Biochemist: How does a nanobody grip a patch that mixes greasy helical side chains, charges of both signs and a loop rich in proline and glycine? That is the problem on this CATRA-Associated Small Protein domain-containing protein from Streptomyces.

The target is: MNDDRWARAAEDALTVLELLPDMEATPQEWARVEQLLATAVETAADRRDAEALTAAIREVKDLTGAYHGPARLPEQPPQPPGPPVLDRIPKLVQKIGRLLPGSDA

The starting nanobody is: DVQLQESGGGLVQAGGSLRLSCAASGSTSRPIIMGWWRQAPGKEREFVARIILAKYPELADSVKGRFTISIDSAENTLALQMNRLKPEDTAVYYCFAYRGASYWGQGTQVTVSS

This is the structural model for those sequences.
């Protein structure tokens, strides 16, 4: 019953995961996002660690929500996420959703 | 507050099909989770199916391949298509929704006769 903290972290994570397919970021930023999803987000969900989930999702938001501006030398242009990110989203959404209120009742 | 109303329950022979519906009213926000739980006589309530963000279904192992969950976003209506029904599926089926709080319907009876 650490319900409020976990529930808020989980709801925020689900919202971010829902938006990711529509976001743009550089290839390097997407590689970091994939790493966060595969490790930090998944582990935080497995452990029901609200603080860790919040921190991991904040980094995902920073990587994909930051204004990139006109291209800086020598940056790649922002692009939508590729399969390594897209393929992880449904599994994480289901894992996190199972941990919201109502899953035990 | 969200109000949930189930419909579509009834009596059906084993092997038959039913479609349950759940209408949501009283809220302007889409629920994060909508789903179905059931309770058979003498048993604890159990998870049947959920759909997260109107996009990501999950079904209990006991109903995979037989049941399908969907949402009609135009009508804000949750559906459970139940095929190849078995007597073991006999239960009261409850609609569930979550957004900041949990909301439950009153339940609809499904009876599967042999």
């Amino acid at each position: 019953m650490n319900d409020d903290r976990w529930a808020r972290a989980a709801e925020d994570a689900l919202t971010v995961l829902e938006l990711l397919p529509d976001m743009e970021a550089t290839p390097q930023e997407w590689a970091r996002v994939e790493q966060l999803l595969a490790t930090a987000v998944e582990t935080a969900a497995d452990r029901r660690d609200a603080e860790a989930l919040t921190a991991a999702i904040r980094e995902v938001k920073d990587l994909t929500g930051a204004y990139h501006g006109p291209a800086r030398l020598p940056e790649q242009p922002p692009q939508p996420p590729g399969p390594p990110v897209l393929d992880r989203i449904p599994k994480l959404v289901q894992k996190i959703g199972r941990l919201l209120p109502g899953s035990d009742a | 507050d969200v109000q949930l109303q189930e419909s579509g329950g009834g009596l059906v022979q084993a092997g038959g099909s039913l479609r349950l519906s759940c209408a949501a009213s009283g809220s302007t926000s889409r629920p994060i989770i909508m789903g179905w739980w059931r309770q058979a006589p003498g048993k604890e309530r159990e998870f049947v199916a959920r759909i997260i963000l109107a996009k990501y279904p999950e079904l209990a192992d006991s109903v995979k391949g037989r049941f399908t969950i969907s949402i009609d976003s135009a009508e804000n209506t949750l559906a459970l298509q139940m095929n190849r029904l078995k007597p073991e599926d006999t239960a009261v089926y409850y609609c569930f929704a979550y957004r900041g709080a949990s909301y439950w319907g009153q339940g609809t009876q499904v009876t599967v006769s042999s």

Structural biologist: It has to cover the nonpolar surface while accommodating the charges. The structures and binding effects here are a model's predictions, not measurements. Numbering is sequential along each chain, with no antibody scheme, and each mutant is built on and compared with the best design so far.

Biochemist: Is I33F, in the binder's CDR1, likely to reinforce the interaction?

Structural biologist: No, it likely undermines it. Isoleucine rests against target G97 and L100, whereas the phenylalanine mutant cannot be placed with confidence. A rigid ring may be too bulky there.

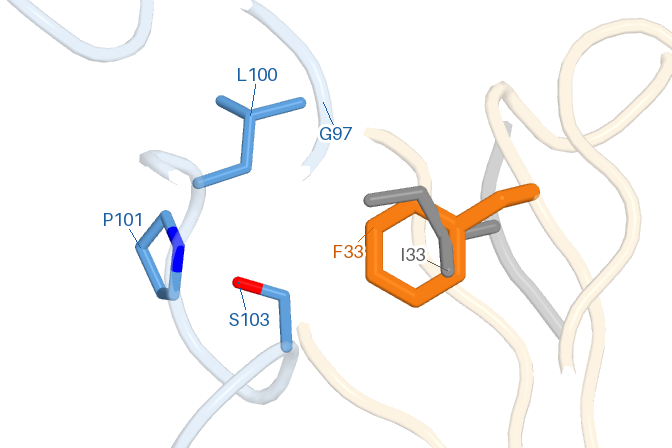
I33F near target G97, L100, P101 and S103, with the old side chain gray, the new one orange and target residues blue. Dashes in these pictures mark polar contacts in a single prediction; the text follows the consensus of the predictions, so the two can differ.

Biochemist: Does R50D, in CDR2, compromise binding?

Structural biologist: Yes, it is predicted to. Binder R50 lies near target R98, so reversing its charge looks attractive, yet the model finds no reliable docking. Arginine's reach may matter more than the repulsion.

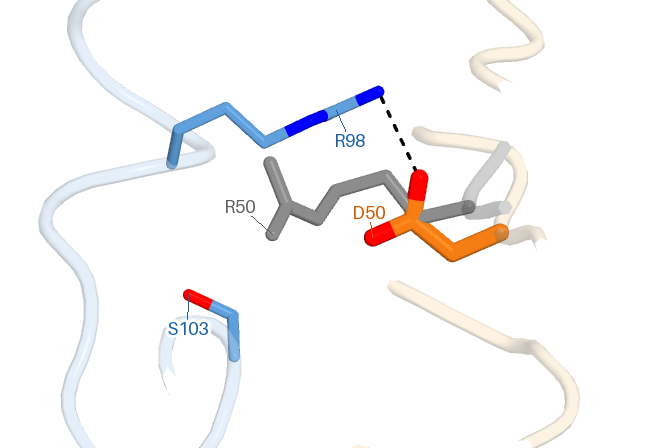
R50D beside target R98 and S103.

Biochemist: Describe the predicted consequence of R99Q, in CDR3.

Structural biologist: Improvement. Neither side chain touches the target consistently, so contacts don't explain it. R99Q is carried forward.

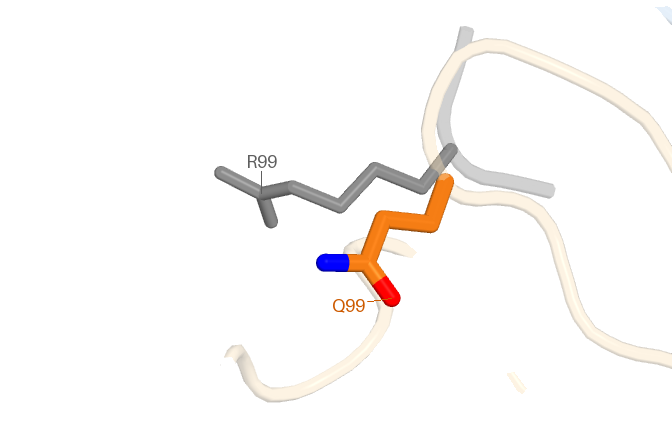
R99Q, with no target residue close enough to draw.

Biochemist: How does Y56W, in CDR2, affect recognition?

Structural biologist: Predicted recognition is essentially the same. Tryptophan keeps tyrosine's packing against target I89, P90 and V93 and adds E18. However, binder W37 loses target G102 and binder L53 loses V93, perhaps cancelling the gain. Tyrosine stays.

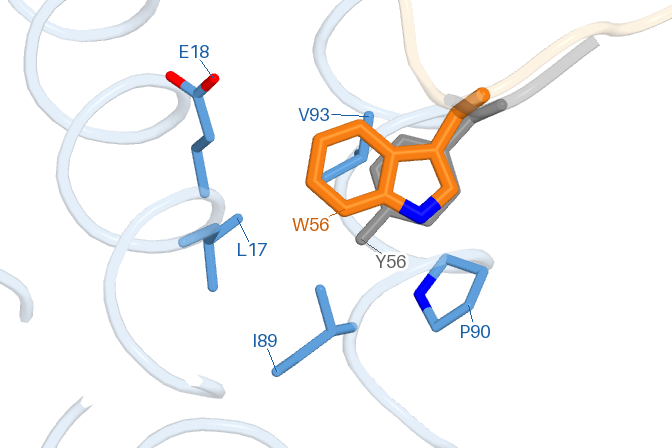
Y56W among target E18, I89, P90 and V93.

Biochemist: Is E58V, also in CDR2, bad news for binding?

Structural biologist: Yes, the prediction is worse. Glutamate's salt bridge to target R98 gives way to valine packing on target Q94. New contacts from binder F47 to target D104 and binder F96 to target P101 apparently cannot replace the charge pair.

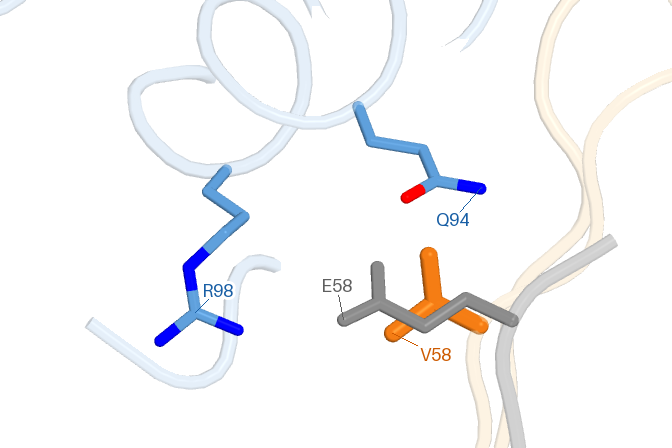
E58V near target Q94 and R98.

Biochemist: Is G100S, in CDR3, likely to strengthen the interaction?

Structural biologist: No, it likely leaves it as is. Glycine only grazes target E11, and serine merely brushes R8 and E11, which seems too little to matter. Glycine stays.

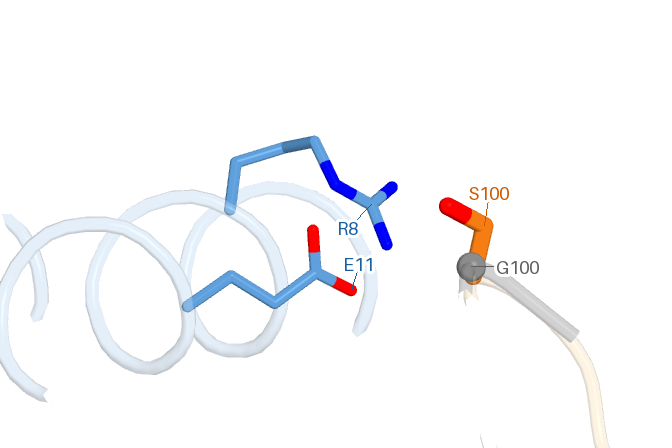
G100S beside target R8 and E11.

Biochemist: Does Y56L compromise binding?

Structural biologist: Yes, severely, in the prediction. Tyrosine lies across target I89, P90 and V93, while leucine yields no trustworthy complex. Since tryptophan is tolerated, the patch probably wants a broad aromatic face, beyond simple hydrophobicity.

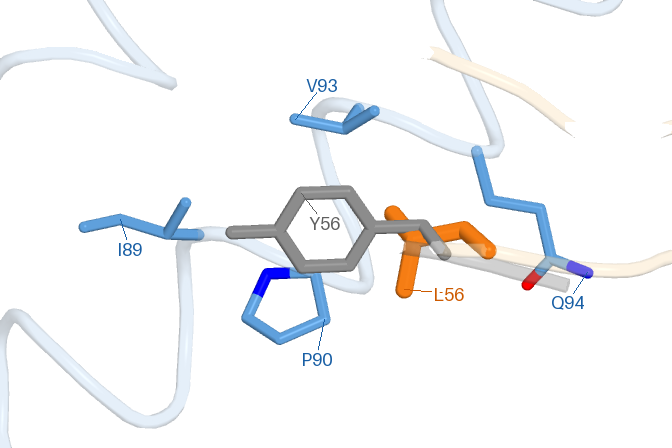
Y56L near target I89, P90, V93 and Q94.

Biochemist: What is expected of E58R?

Structural biologist: Decline, and a steep one. The salt bridge to target R98 goes, and no confident arrangement emerges. Valine only removes the attraction, whereas arginine presumably adds repulsion, which would explain its larger cost.

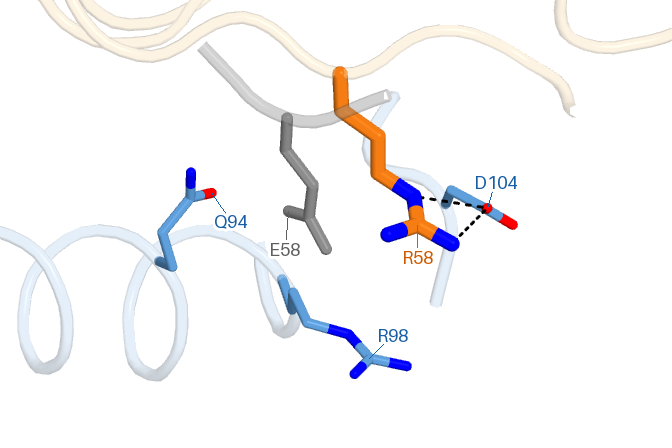
E58R near target Q94, R98 and D104.

Biochemist: Help me understand what I52V, in CDR2, does to recognition.

Structural biologist: Recognition is predicted to improve. Isoleucine packs against target V93 in the best design so far, while valine meets both L14 and V93. Dropping one carbon may let the loop settle better. Binder R50 also loses its close like-charge approach to target R98, though binder W37 loses contact with target G102. I52V is kept.

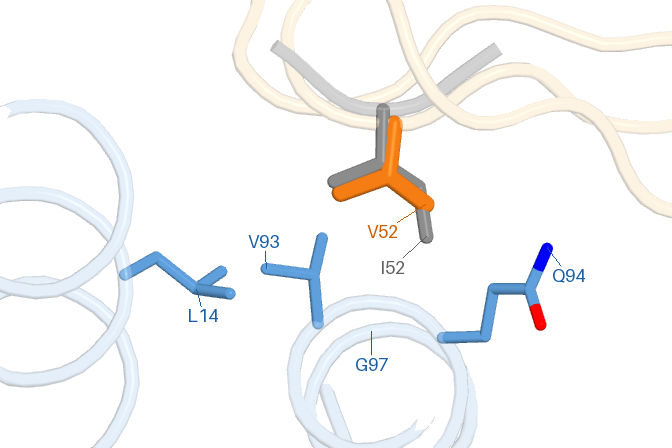
I52V among target L14, V93, Q94 and G97.

Biochemist: Is S102P, in the binder's CDR3, bad news?

Structural biologist: No, it's predicted to be good news. Serine hydrogen-bonds to the backbone of target P101, and proline packs against that residue instead. Its ring may supply a nonpolar contact while stiffening CDR3. S102P joins I52V and R99Q.

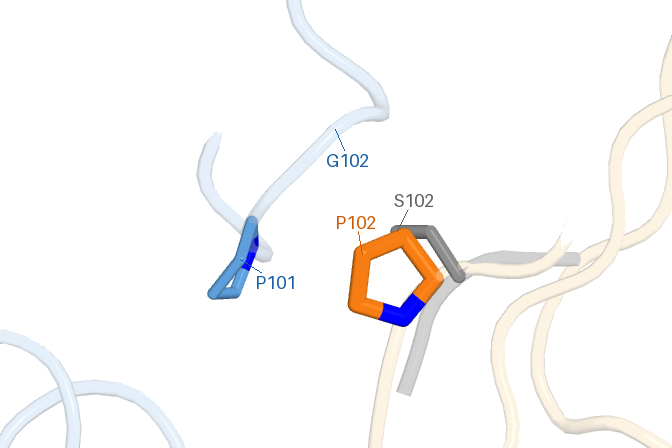
S102P beside target P101 and G102.

Biochemist: Is R50P likely to reinforce the interaction?

Structural biologist: No, it likely undermines it badly. By now binder R50 packs against target R98 and hydrogen-bonds to the backbone of target S103. With proline, the binding mode becomes uncertain. Like aspartate, it lacks arginine's reach, and it may also distort the strand.

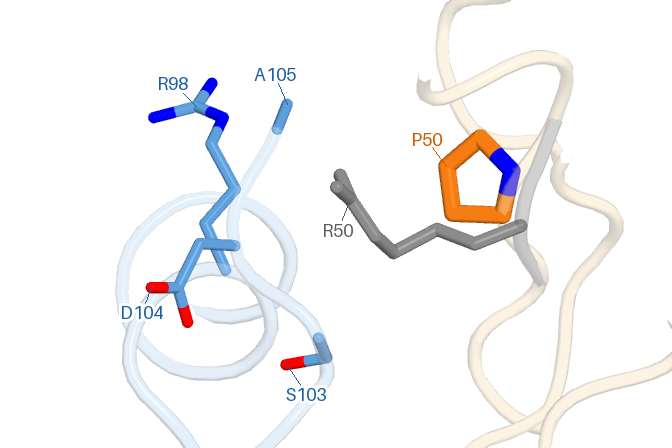
R50P laid onto the earlier design's pose, near target R98, S103, D104 and A105.

Biochemist: Does Y98I, in CDR3, compromise binding?

Structural biologist: Yes, the model has it far worse. Binder Y98 hydrogen-bonds to target R8 and E11 and packs against E11, L100 and P101. Isoleucine only skims those last three. Binder G100 switches its backbone hydrogen bond from target R8 to E11, and binder I32 gains target L14, but neither seems to make up for tyrosine's ring and hydroxyl.

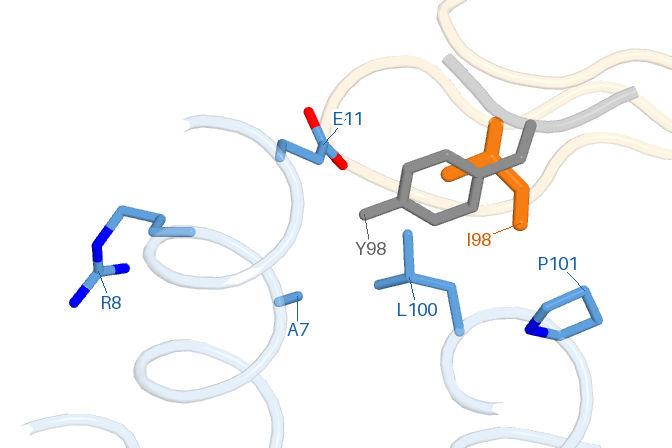
Y98I among target R8, E11, L100 and P101.

Biochemist: A verdict on the predicted effect of G100P?

Structural biologist: Decline. At this stage the glycine backbone hydrogen-bonds to target R8, whereas proline makes only glancing contact with R8 and E11. Given that serine is tolerated earlier, proline's restricted backbone is a likelier cause than simply having a side chain.

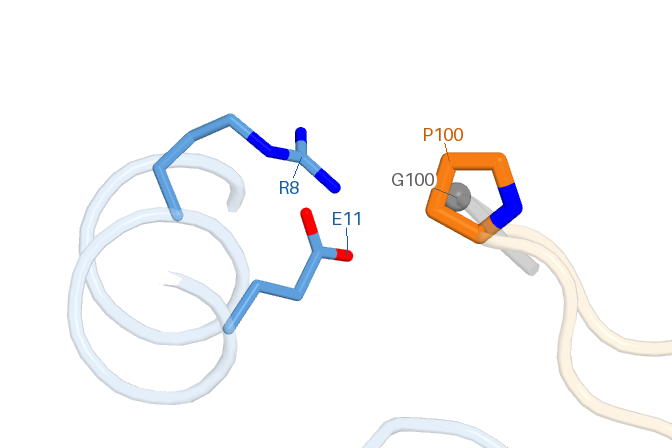
G100P beside target R8 and E11.

Biochemist: And how does Y98H affect recognition?

Structural biologist: Predicted recognition suffers greatly. Tyrosine links target R8 and E11 with L100 and P101, but histidine gives no dependable pose. Although aromatic and polar, it is probably too short to do both jobs.

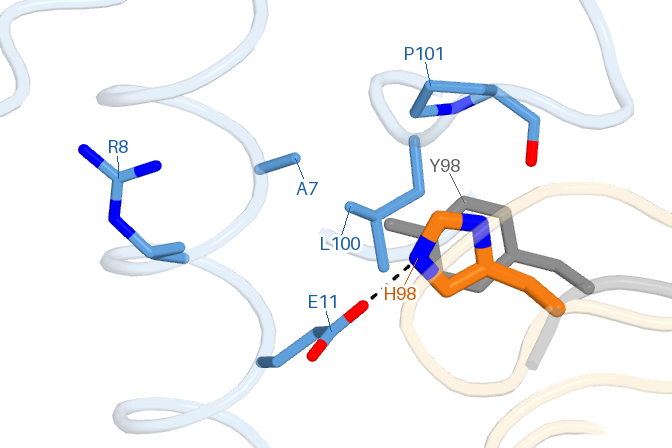
Y98H among target R8, E11, L100 and P101.

Biochemist: Is P102E bad news for the binder?

Structural biologist: Yes, very bad news, as modelled. Glutamate keeps proline's contact with target P101 and adds a hydrogen bond to the backbone of target G102, while binder R50 gains a salt bridge to target D104. But binder G100 loses its bond to target R8. The contacts alone don't explain so large a drop; CDR3 may miss proline's rigidity.

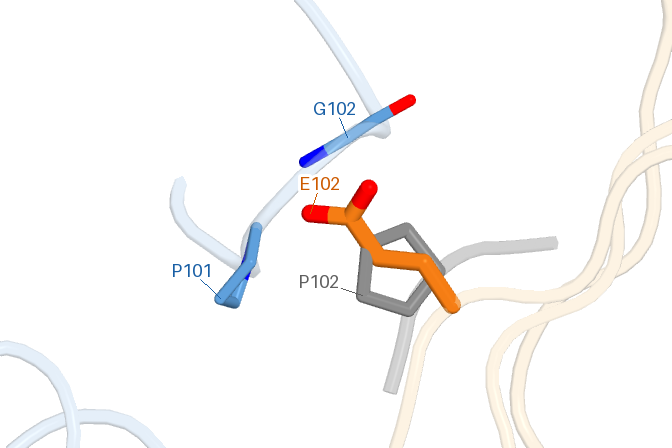
P102E beside target P101 and G102.

Biochemist: Is I33M likely to reinforce the interaction?

Structural biologist: Yes, it likely does. Methionine keeps isoleucine's contact with target L100 but gives up G97. Binder W37 gains a hydrogen bond to the backbone of target S103 as binder R50 loses one, and binder P102 now touches target G102. A flexible chain may adapt where phenylalanine's ring cannot. I33M is kept.

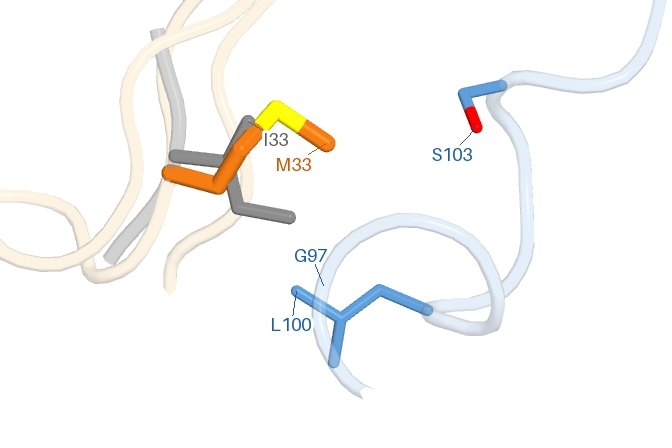
I33M near target G97, L100 and S103.

Biochemist: Which design comes out best overall?

Structural biologist: The one carrying I33M/I52V/R99Q/S102P, which is predicted to bind far better than the start, with a confidently modelled interface.

Its sequence is: DVQLQESGGGLVQAGGSLRLSCAASGSTSRPIMMGWWRQAPGKEREFVARIVLAKYPELADSVKGRFTISIDSAENTLALQMNRLKPEDTAVYYCFAYQGAPYWGQGTQVTVSS

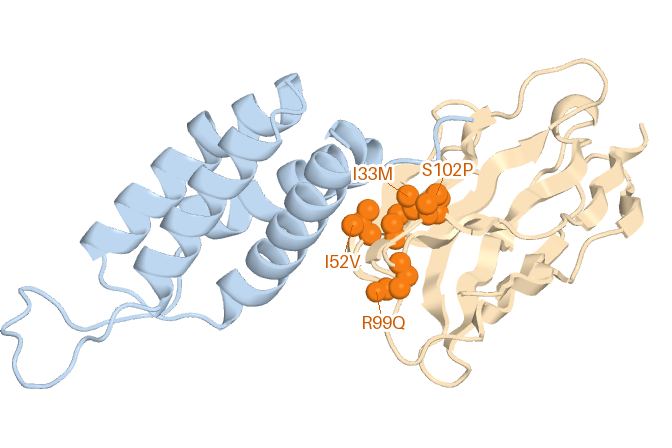
The final complex, with the target pale blue, the binder pale orange and side chains that differ from the start as orange spheres.

Biochemist: So what does this target want from a binder?

Structural biologist: The predictions favor three anchors on the binder: tyrosine at 98 to join target R8 and E11 with L100 and P101, a large aromatic at 56 over target P90 and V93, and glutamate at 58 to pair with target R98.

Around these, they favor valine at binder 52 against target L14 and V93, flexible methionine at 33 against target L100, and arginine at 50 despite the like charge nearby. In CDR3 they prefer glutamine to arginine at 99, glycine or serine at 100, and proline at 102. Binder R30 also pairs with target E18, and binder L53 covers the nonpolar patch, though neither is tested by mutation.

They argue against shrinking the aromatics at binder 56 and 98, losing the acid at 58, and placing phenylalanine at 33, aspartate or proline at 50, proline at 100 or glutamate at 102.